Engineer: How does a small protein grip a site that mixes an acidic helix, a glycine-rich loop and strands bearing both hydrophobic and basic side chains? The target is an HTH domain-containing protein from Halobacteria, possibly just one domain of it, and the design is a 93-residue minibinder.

Target sequence: MGDVEYDMPGKDRDEESGQYTDTYSAEAMLRAIRELGGLAGTSDVAEEVGCARDTAYKKLKKLQDENRVESRKVGGALVWHVVEGNE

Starting binder: SFEEKAMRIYKGLLKESGIKARKLRLFYYQFMFQRQEVALFKGRDERKREEAIRKARRTLREFFEKTIKNNKSEEAKRLFKELEKLFEDFVSQ

Folding the sequences together gives this model.
């Protein structure tokens, strides 16, 4: 399937969850980190995107595996930042 | 250690300042990341170390001007000044 990106029957449920438009895309995670000042905890990203913390974590881990974000322990918490330049 | 002293100041700000927790937390993460970069680049890349110092000072100055300067809590102002001094002492090592 996948030929209908915006099939409307499921779209009316809840805009905050965004189930059919992939509101929780990799680009949304990157944008959230940038909007939060370039560094953000998993919970901060989740709140900014409007998804569950575990969802944000899984997406951020995938981005890290792709070398698009990095994580670091900062102030006792795991925080994420966007990789700049060639890694 | 720097981290222990910074965490104590951060918790004091959370308790005394009325600053929204998310705003304070994002500031704290940004500042502590920049401090770690100062340490990381010491003896490895002096230009990046100097840039990290400038970024940390800017982060502190902007947060002071936007959030601390007009804060009604004198304890919040005192704690923030303590954080600034802690950073400058660290840089002077």
């Amino acid at each position: 399937m996948g030929d209908v990106e915006y099939d409307m029957p499921g779209k009316d449920r809840d805009e905050e969850s965004g189930q059919y438009t992939d509101t929780y895309s990799a680009e949304a995670m990157l944008r959230a980190i940038r909007e939060l000042g370039g560094l953000a905890g998993t919970s901060d990203v989740a709140e900014e995107v409007g998804c569950a913390r575990d969802t944000a974590y899984k997406k951020l881990k995938k981005l890290q595996d792709e070398n698009r974000v990095e994580s670091r322990k900062v102030g006792g918490a795991l925080v994420w930042h966007v990789v700049e330049g060639n890694e | 250690s720097f981290e222990e002293k910074a965490m104590r100041i951060y918790k004091g700000l959370l308790k005394e300042s009325g600053i929204k927790a998310r705003k304070l937390r994002l500031f704290y993460y940004q500042f502590m990341f920049q401090r770690q970069e100062v340490a990381l680049f010491k003896g490895r890349d002096e230009r990046k170390r100097e840039e990290a110092i400038r970024k940390a000072r800017r982060t502190l100055r902007e947060f002071f001007e936007k959030t601390i300067k007009n804060n009604k809590s004198e304890e919040a102002k005192r704690l923030f000044k303590e954080l600034e001094k802690l950073f400058e002492d660290f840089v002077s090592q």

Analyst: Every structure and binding outcome here comes from computation, and none is measured. The binder initially docks through helix 2. Its Arg22 forms salt bridges with target Glu47 and Glu48, and its Arg25 with target Asp44. Further along, binder Leu26, Tyr29 and Phe33 supply packing, and Gln36 hydrogen-bonds to a target strand.

Engineer: What does Thr59Ile in helix 3 do?

Analyst: It ranks better and becomes the working design. Neither side chain keeps contact with the target, so the interface doesn't explain the gain. Isoleucine generally suits helices better than threonine and may support the binder's fold.

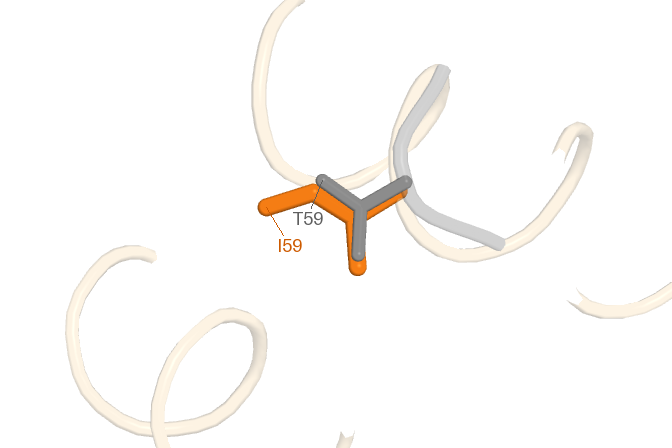
Thr59Ile is shown with the old side chain gray and the new one orange; target residues, blue in close-ups, are too distant to appear. Only one of the repeated predictions is pictured each time, with dashes for its possible hydrogen bonds; the description keeps to bonds found in a majority of the models.

Engineer: And Met7Gln in helix 1?

Analyst: Computed binding is about the same, so methionine stays. It rests against target Gly75, whereas glutamine finds no lasting partner, suggesting that this contact contributes little.

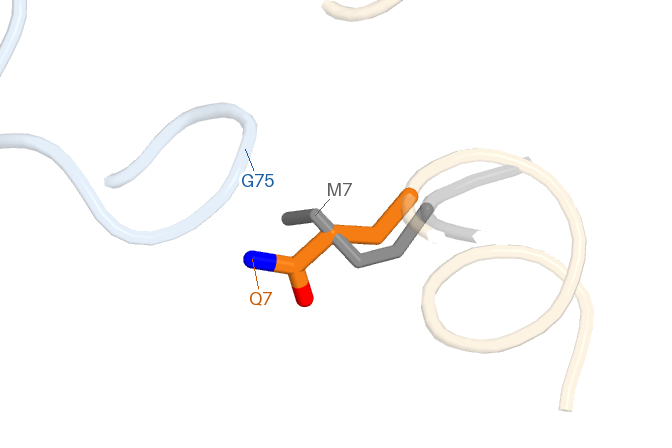
Met7Gln is shown beside target Gly75.

Engineer: What about Gln30Thr in helix 2 with Arg57Ser in helix 3?

Analyst: The variant ranks worse. Binder Gln30 lies against target Leu39, which the shorter threonine only grazes, although binder Leu26 gains contact with target Ala40. Position 57 has no persistent target contact either way. Lost reach at position 30 is a plausible cause, but the edits aren't separated.

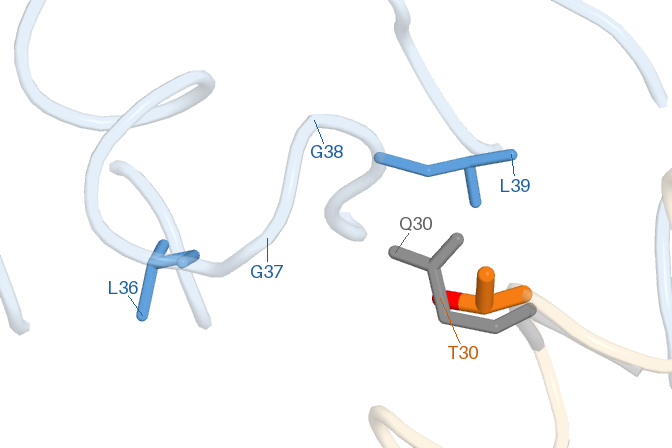
Gln30Thr is shown with target Leu36, Gly37, Gly38 and Leu39.

Engineer: How do Phe33Glu and Glu37Gln, both in helix 2, fare?

Analyst: They are predicted to destabilize the complex greatly. Binder Phe33 normally nestles against target Leu39, Arg72 and His81, while binder Glu37 pairs with that arginine. The variant has no reliable docking arrangement. Putting a charge into a packing site and removing a salt bridge could both hurt.

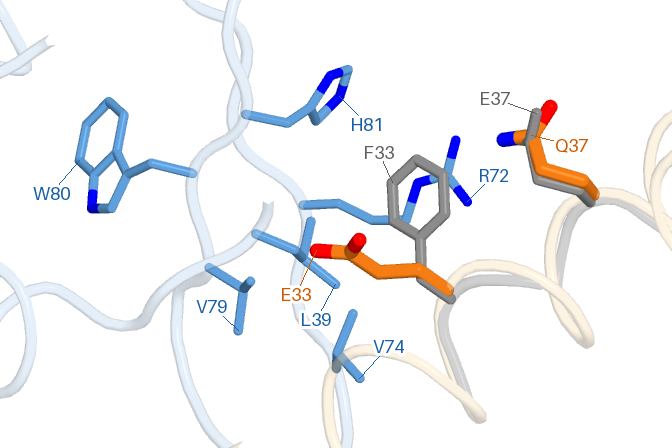
Phe33Glu and Glu37Gln are overlaid on the earlier design's pose, near target Leu39, Arg72 and His81.

Engineer: Take Leu26Tyr with Gln36Met, on the same helix.

Analyst: Computed binding goes down sharply. In the working design, Leu26 touches target Leu36 and Asp44, and Gln36 hydrogen-bonds to target Arg72 and the backbone of Lys73. The variant can't be placed with confidence. Tyrosine may crowd its site, and methionine cannot reproduce an amide's hydrogen bonds, so either could be responsible.

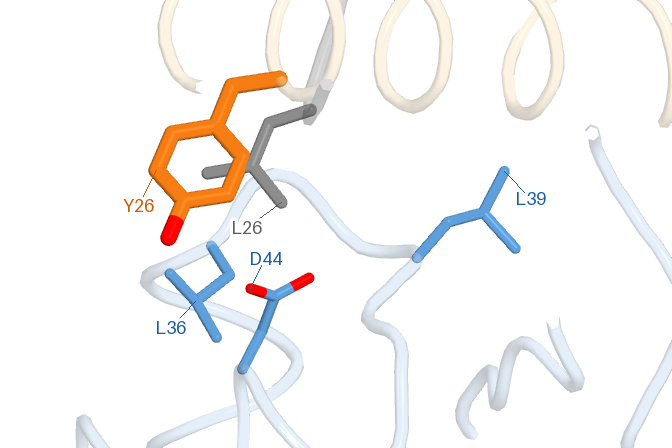
Leu26Tyr is shown with target Leu36, Leu39 and Asp44.

Engineer: What happens with Arg22Glu and Tyr29Ala, also in helix 2?

Analyst: The calculation strongly disfavors them and gives no dependable pose. Binder position 22 turns negative where it faced target Glu47 and Glu48, presumably trading attraction for repulsion. Alanine also removes the ring that covered target Ala77 and Val79. Each edit's share is unknown.

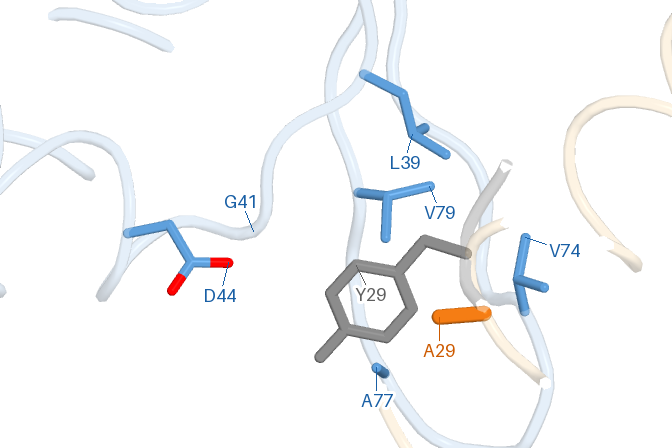
Tyr29Ala is shown with target residues including Val74, Ala77 and Val79.

Engineer: And Glu37Gln alone?

Analyst: The modelled interaction gets weaker. The salt bridge to target Arg72 becomes a hydrogen bond from a neutral amide. Since the side chains are similar in size, the negative charge appears to be what helps.

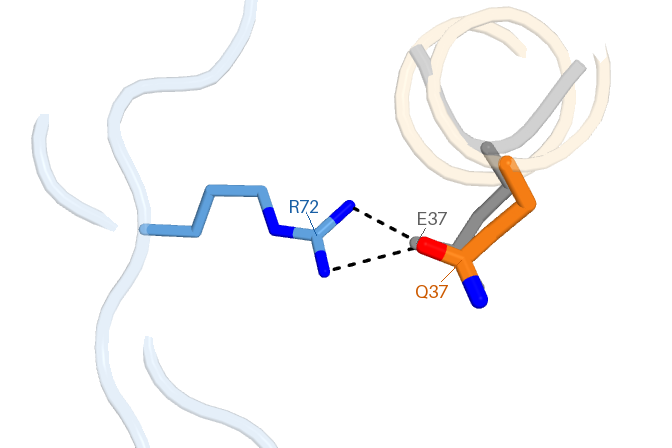
Glu37Gln is shown beside target Arg72.

Engineer: What does Phe33Leu do?

Analyst: It ranks far worse. Leucine still meets target Leu39 and Arg72 but loses His81, and added contact between binder Leu26 and target Ala40 doesn't compensate. Hydrophobicity alone seems insufficient here: a broad, flat ring probably spans this patch better than a branched chain.

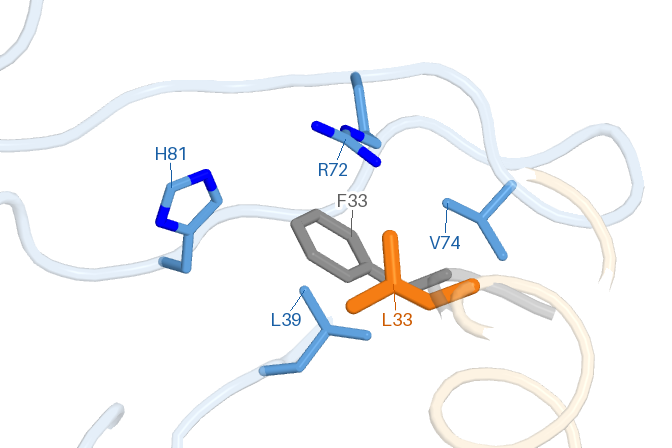
Phe33Leu is shown with target Leu39, Arg72, Val74 and His81.

Engineer: How about Gln36Leu?

Analyst: Computed binding drops steeply, and the binder's placement becomes uncertain. Leucine's side chain can't hydrogen-bond to target Arg72 or the Lys73 backbone. As the only edit, it points to those polar contacts as an anchor.

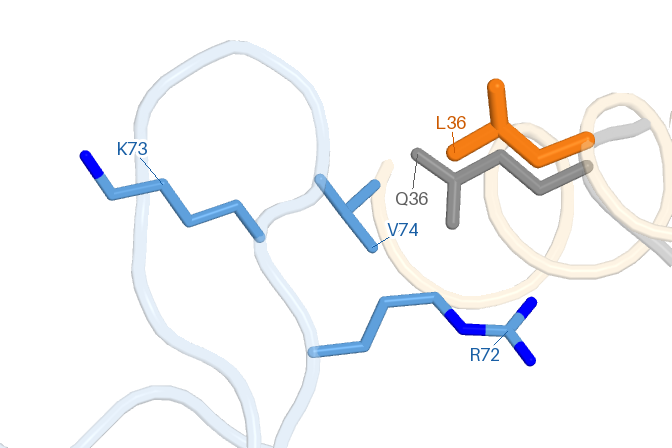
Gln36Leu is shown with target Arg72, Lys73 and Val74.

Engineer: And Gln36Glu?

Analyst: It is predicted to destabilize the complex. Despite its opposite charge, glutamate only brushes target Arg72, and the bond to the target's Lys73 backbone disappears. Glutamine can both donate and accept hydrogen bonds, while a carboxylate only accepts. A need for that amide would also fit the leucine and methionine variants.

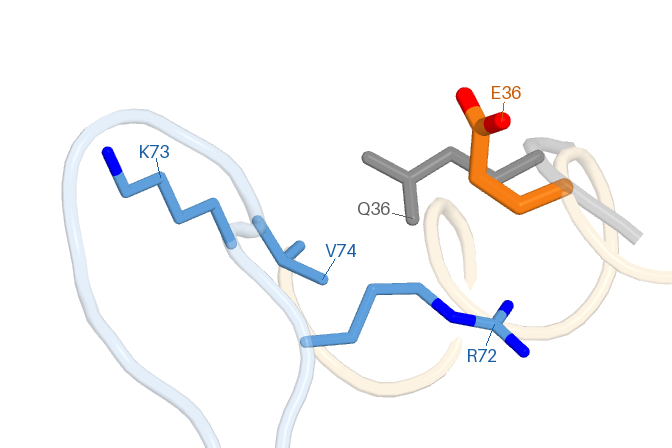
Gln36Glu is shown with target Arg72, Lys73 and Val74.

Engineer: What comes of Arg25Glu with Phe33Ile, in helix 2?

Analyst: The modelled interaction gets much weaker, with no trustworthy pose. An acid replaces the arginine that paired with target Asp44, and isoleucine replaces the ring lying on target Leu39, Arg72 and His81. Charge repulsion and poorer packing are both plausible.

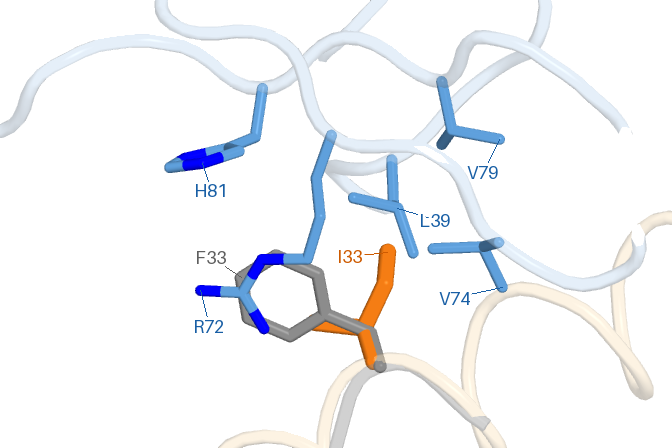
Phe33Ile is overlaid on the earlier design's pose, near target Leu39, Arg72, Val74 and His81.

Engineer: What about Gln30His with Met32Glu, on that helix too?

Analyst: The pair is predicted to stabilize the complex, and both edits join the working design. Histidine keeps the contact with target Leu39, adds packing against Gly37, and hydrogen-bonds to the target backbone at Leu36, Gly37 and Leu39. Binder Glu32 settles against target Val74, which methionine only skimmed, and binder Phe33 gains a backbone hydrogen bond with target Arg72. Glycine-rich loops leave their backbone accessible, which may suit a polar ring, though neither edit can take sole credit.

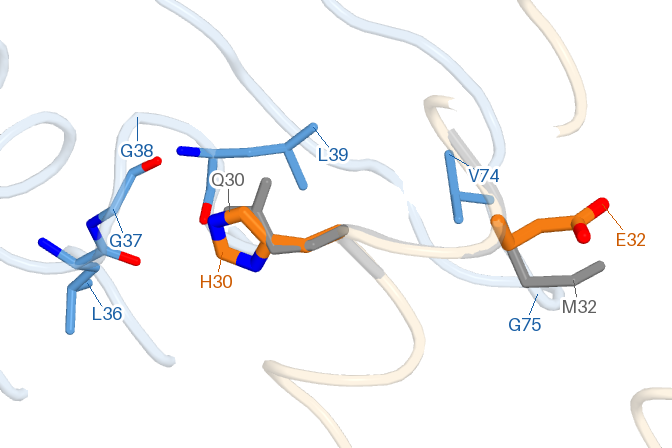
Gln30His and Met32Glu are shown with target residues including Leu36, Gly37, Leu39 and Val74.

Engineer: How does Arg25Ala with Glu37Gln compare?

Analyst: It ranks far worse than the new working design, and its docking is unresolved. The edits remove the charges that paired with target Asp44 and Arg72. Glu37Gln alone costs less in the earlier background, which suggests that binder Arg25 matters too.

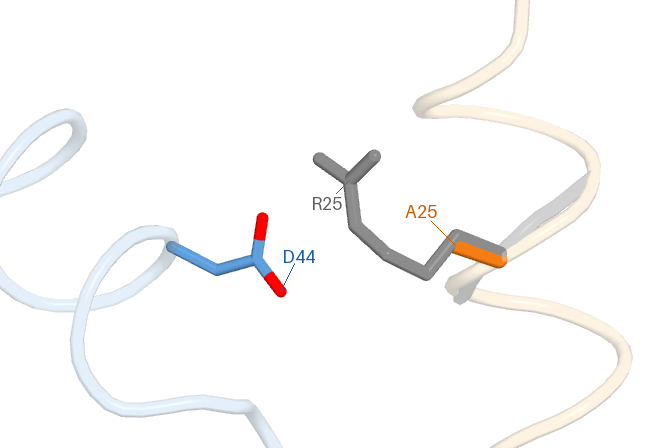
Arg25Ala is overlaid on the earlier design's pose beside target Asp44.

Engineer: And Tyr29Gln?

Analyst: Computed binding goes up, so the edit is carried forward. Glutamine keeps contact with target Val79 but gives up Ala77. Meanwhile, binder Phe33 gains target Val74, and binder Leu26 loses target Asp44. A ring appears unnecessary at position 29, and a slimmer side chain may let the helix settle more favorably against the strands.

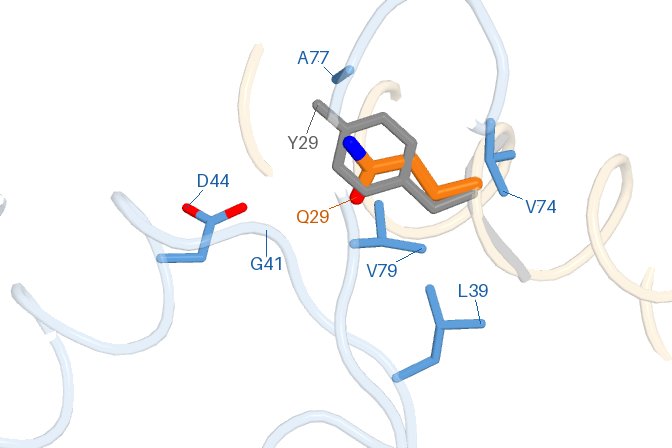
Tyr29Gln is shown with target residues including Asp44, Val74, Ala77 and Val79.

Engineer: What does Val38Ala in helix 2 do?

Analyst: The ranking hardly moves, and valine stays. Neither residue engages the target consistently. Binder Gln29 picks up contact with target Val74, without evident benefit.

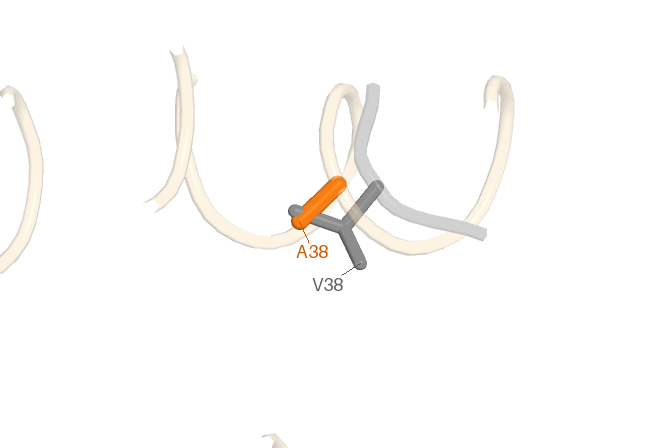
Val38Ala is shown with no target residue near enough to draw.

Engineer: How do Met7Asn and His30Lys fare?

Analyst: They are disfavored by the calculation. Asparagine loses target Gly75. Lysine still touches target Gly37 but loses the Leu39 packing and histidine's bonds to the backbone of target Leu36 and Leu39. New contacts from binder Leu26 to target Leu36, and binder Gln29 to target Val74, don't make up the difference. Since Met7Gln loses Gly75 at no clear cost, His30Lys is the likelier cause.

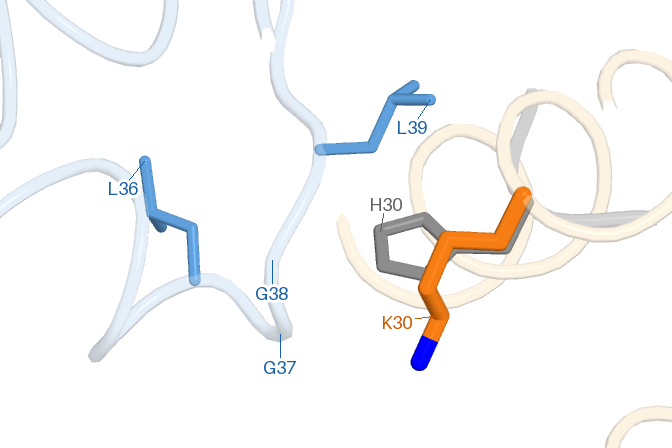
His30Lys is shown with target Leu36, Gly37, Gly38 and Leu39.

Engineer: And Glu84Arg in helix 4?

Analyst: The modelled interaction is essentially unchanged, so the edit isn't kept. Neither side chain holds a target contact, which probably explains why reversing the charge is tolerated.

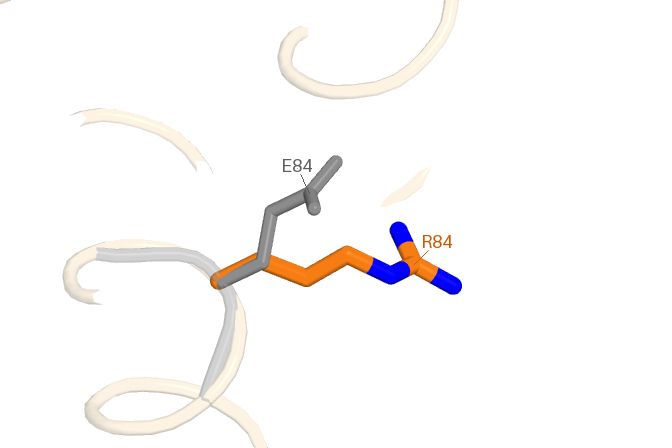
Glu84Arg is shown with the old binder overlaid on the new pose and no target residue near enough to draw.

Engineer: What about His30Ser with Phe33Tyr?

Analyst: Computed binding goes down. Tyrosine keeps phenylalanine's contacts and adds hydrogen bonds to target Arg72 and His81. Binder Leu26 also gains target Leu36 and Ala40, and binder Gln29 gains target Val74. Serine, however, scarcely reaches target Leu39 and loses histidine's backbone bonds. That loss may outweigh the additions, although tyrosine's own effect isn't isolated.

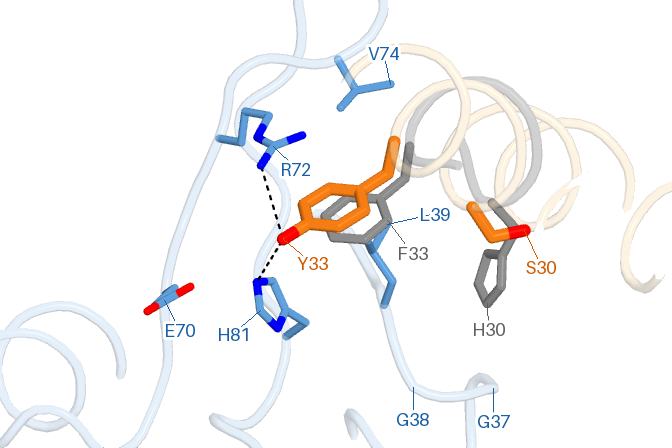
His30Ser and Phe33Tyr are shown with target residues including Gly37, Leu39, Arg72 and His81.

Engineer: Which design comes out best overall?

Analyst: The one carrying Tyr29Gln, Gln30His, Met32Glu and Thr59Ile. It ranks far better than the start, and its interface is predicted with confidence.

Final binder: SFEEKAMRIYKGLLKESGIKARKLRLFYQHFEFQRQEVALFKGRDERKREEAIRKARRILREFFEKTIKNNKSEEAKRLFKELEKLFEDFVSQ

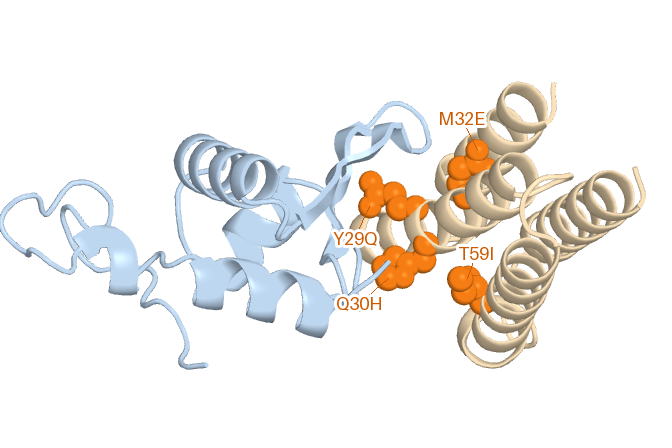
The whole final complex is shown with the target pale blue, the binder pale orange and side chains that differ from the start as orange spheres.

Engineer: So what does this target want from a binder?

Analyst: The predictions favor a helix whose chemistry changes along its length to match the site. Single edits give the clearest support to binder Phe33, a ring spanning target Leu39, Arg72, Val74 and His81; binder Gln36, an amide bonding to target Arg72 and the Lys73 backbone; and binder Glu37, an acid paired with target Arg72. At binder position 29, glutamine is preferred to tyrosine beside target Val79.

Paired edits suggest, less firmly, histidine at binder position 30 for the backbone around the target's glycine-rich loop, Glu32 alongside it against target Val74, and arginines at binder positions 22 and 25 facing the target's acidic patch of Asp44, Glu47 and Glu48.

On the binder, the predictions argue against losing the ring at 33, replacing the amide at 36 or neutralizing 37. They also point, more tentatively, away from acids at 22 or 25 and from short side chains or lysine at 30.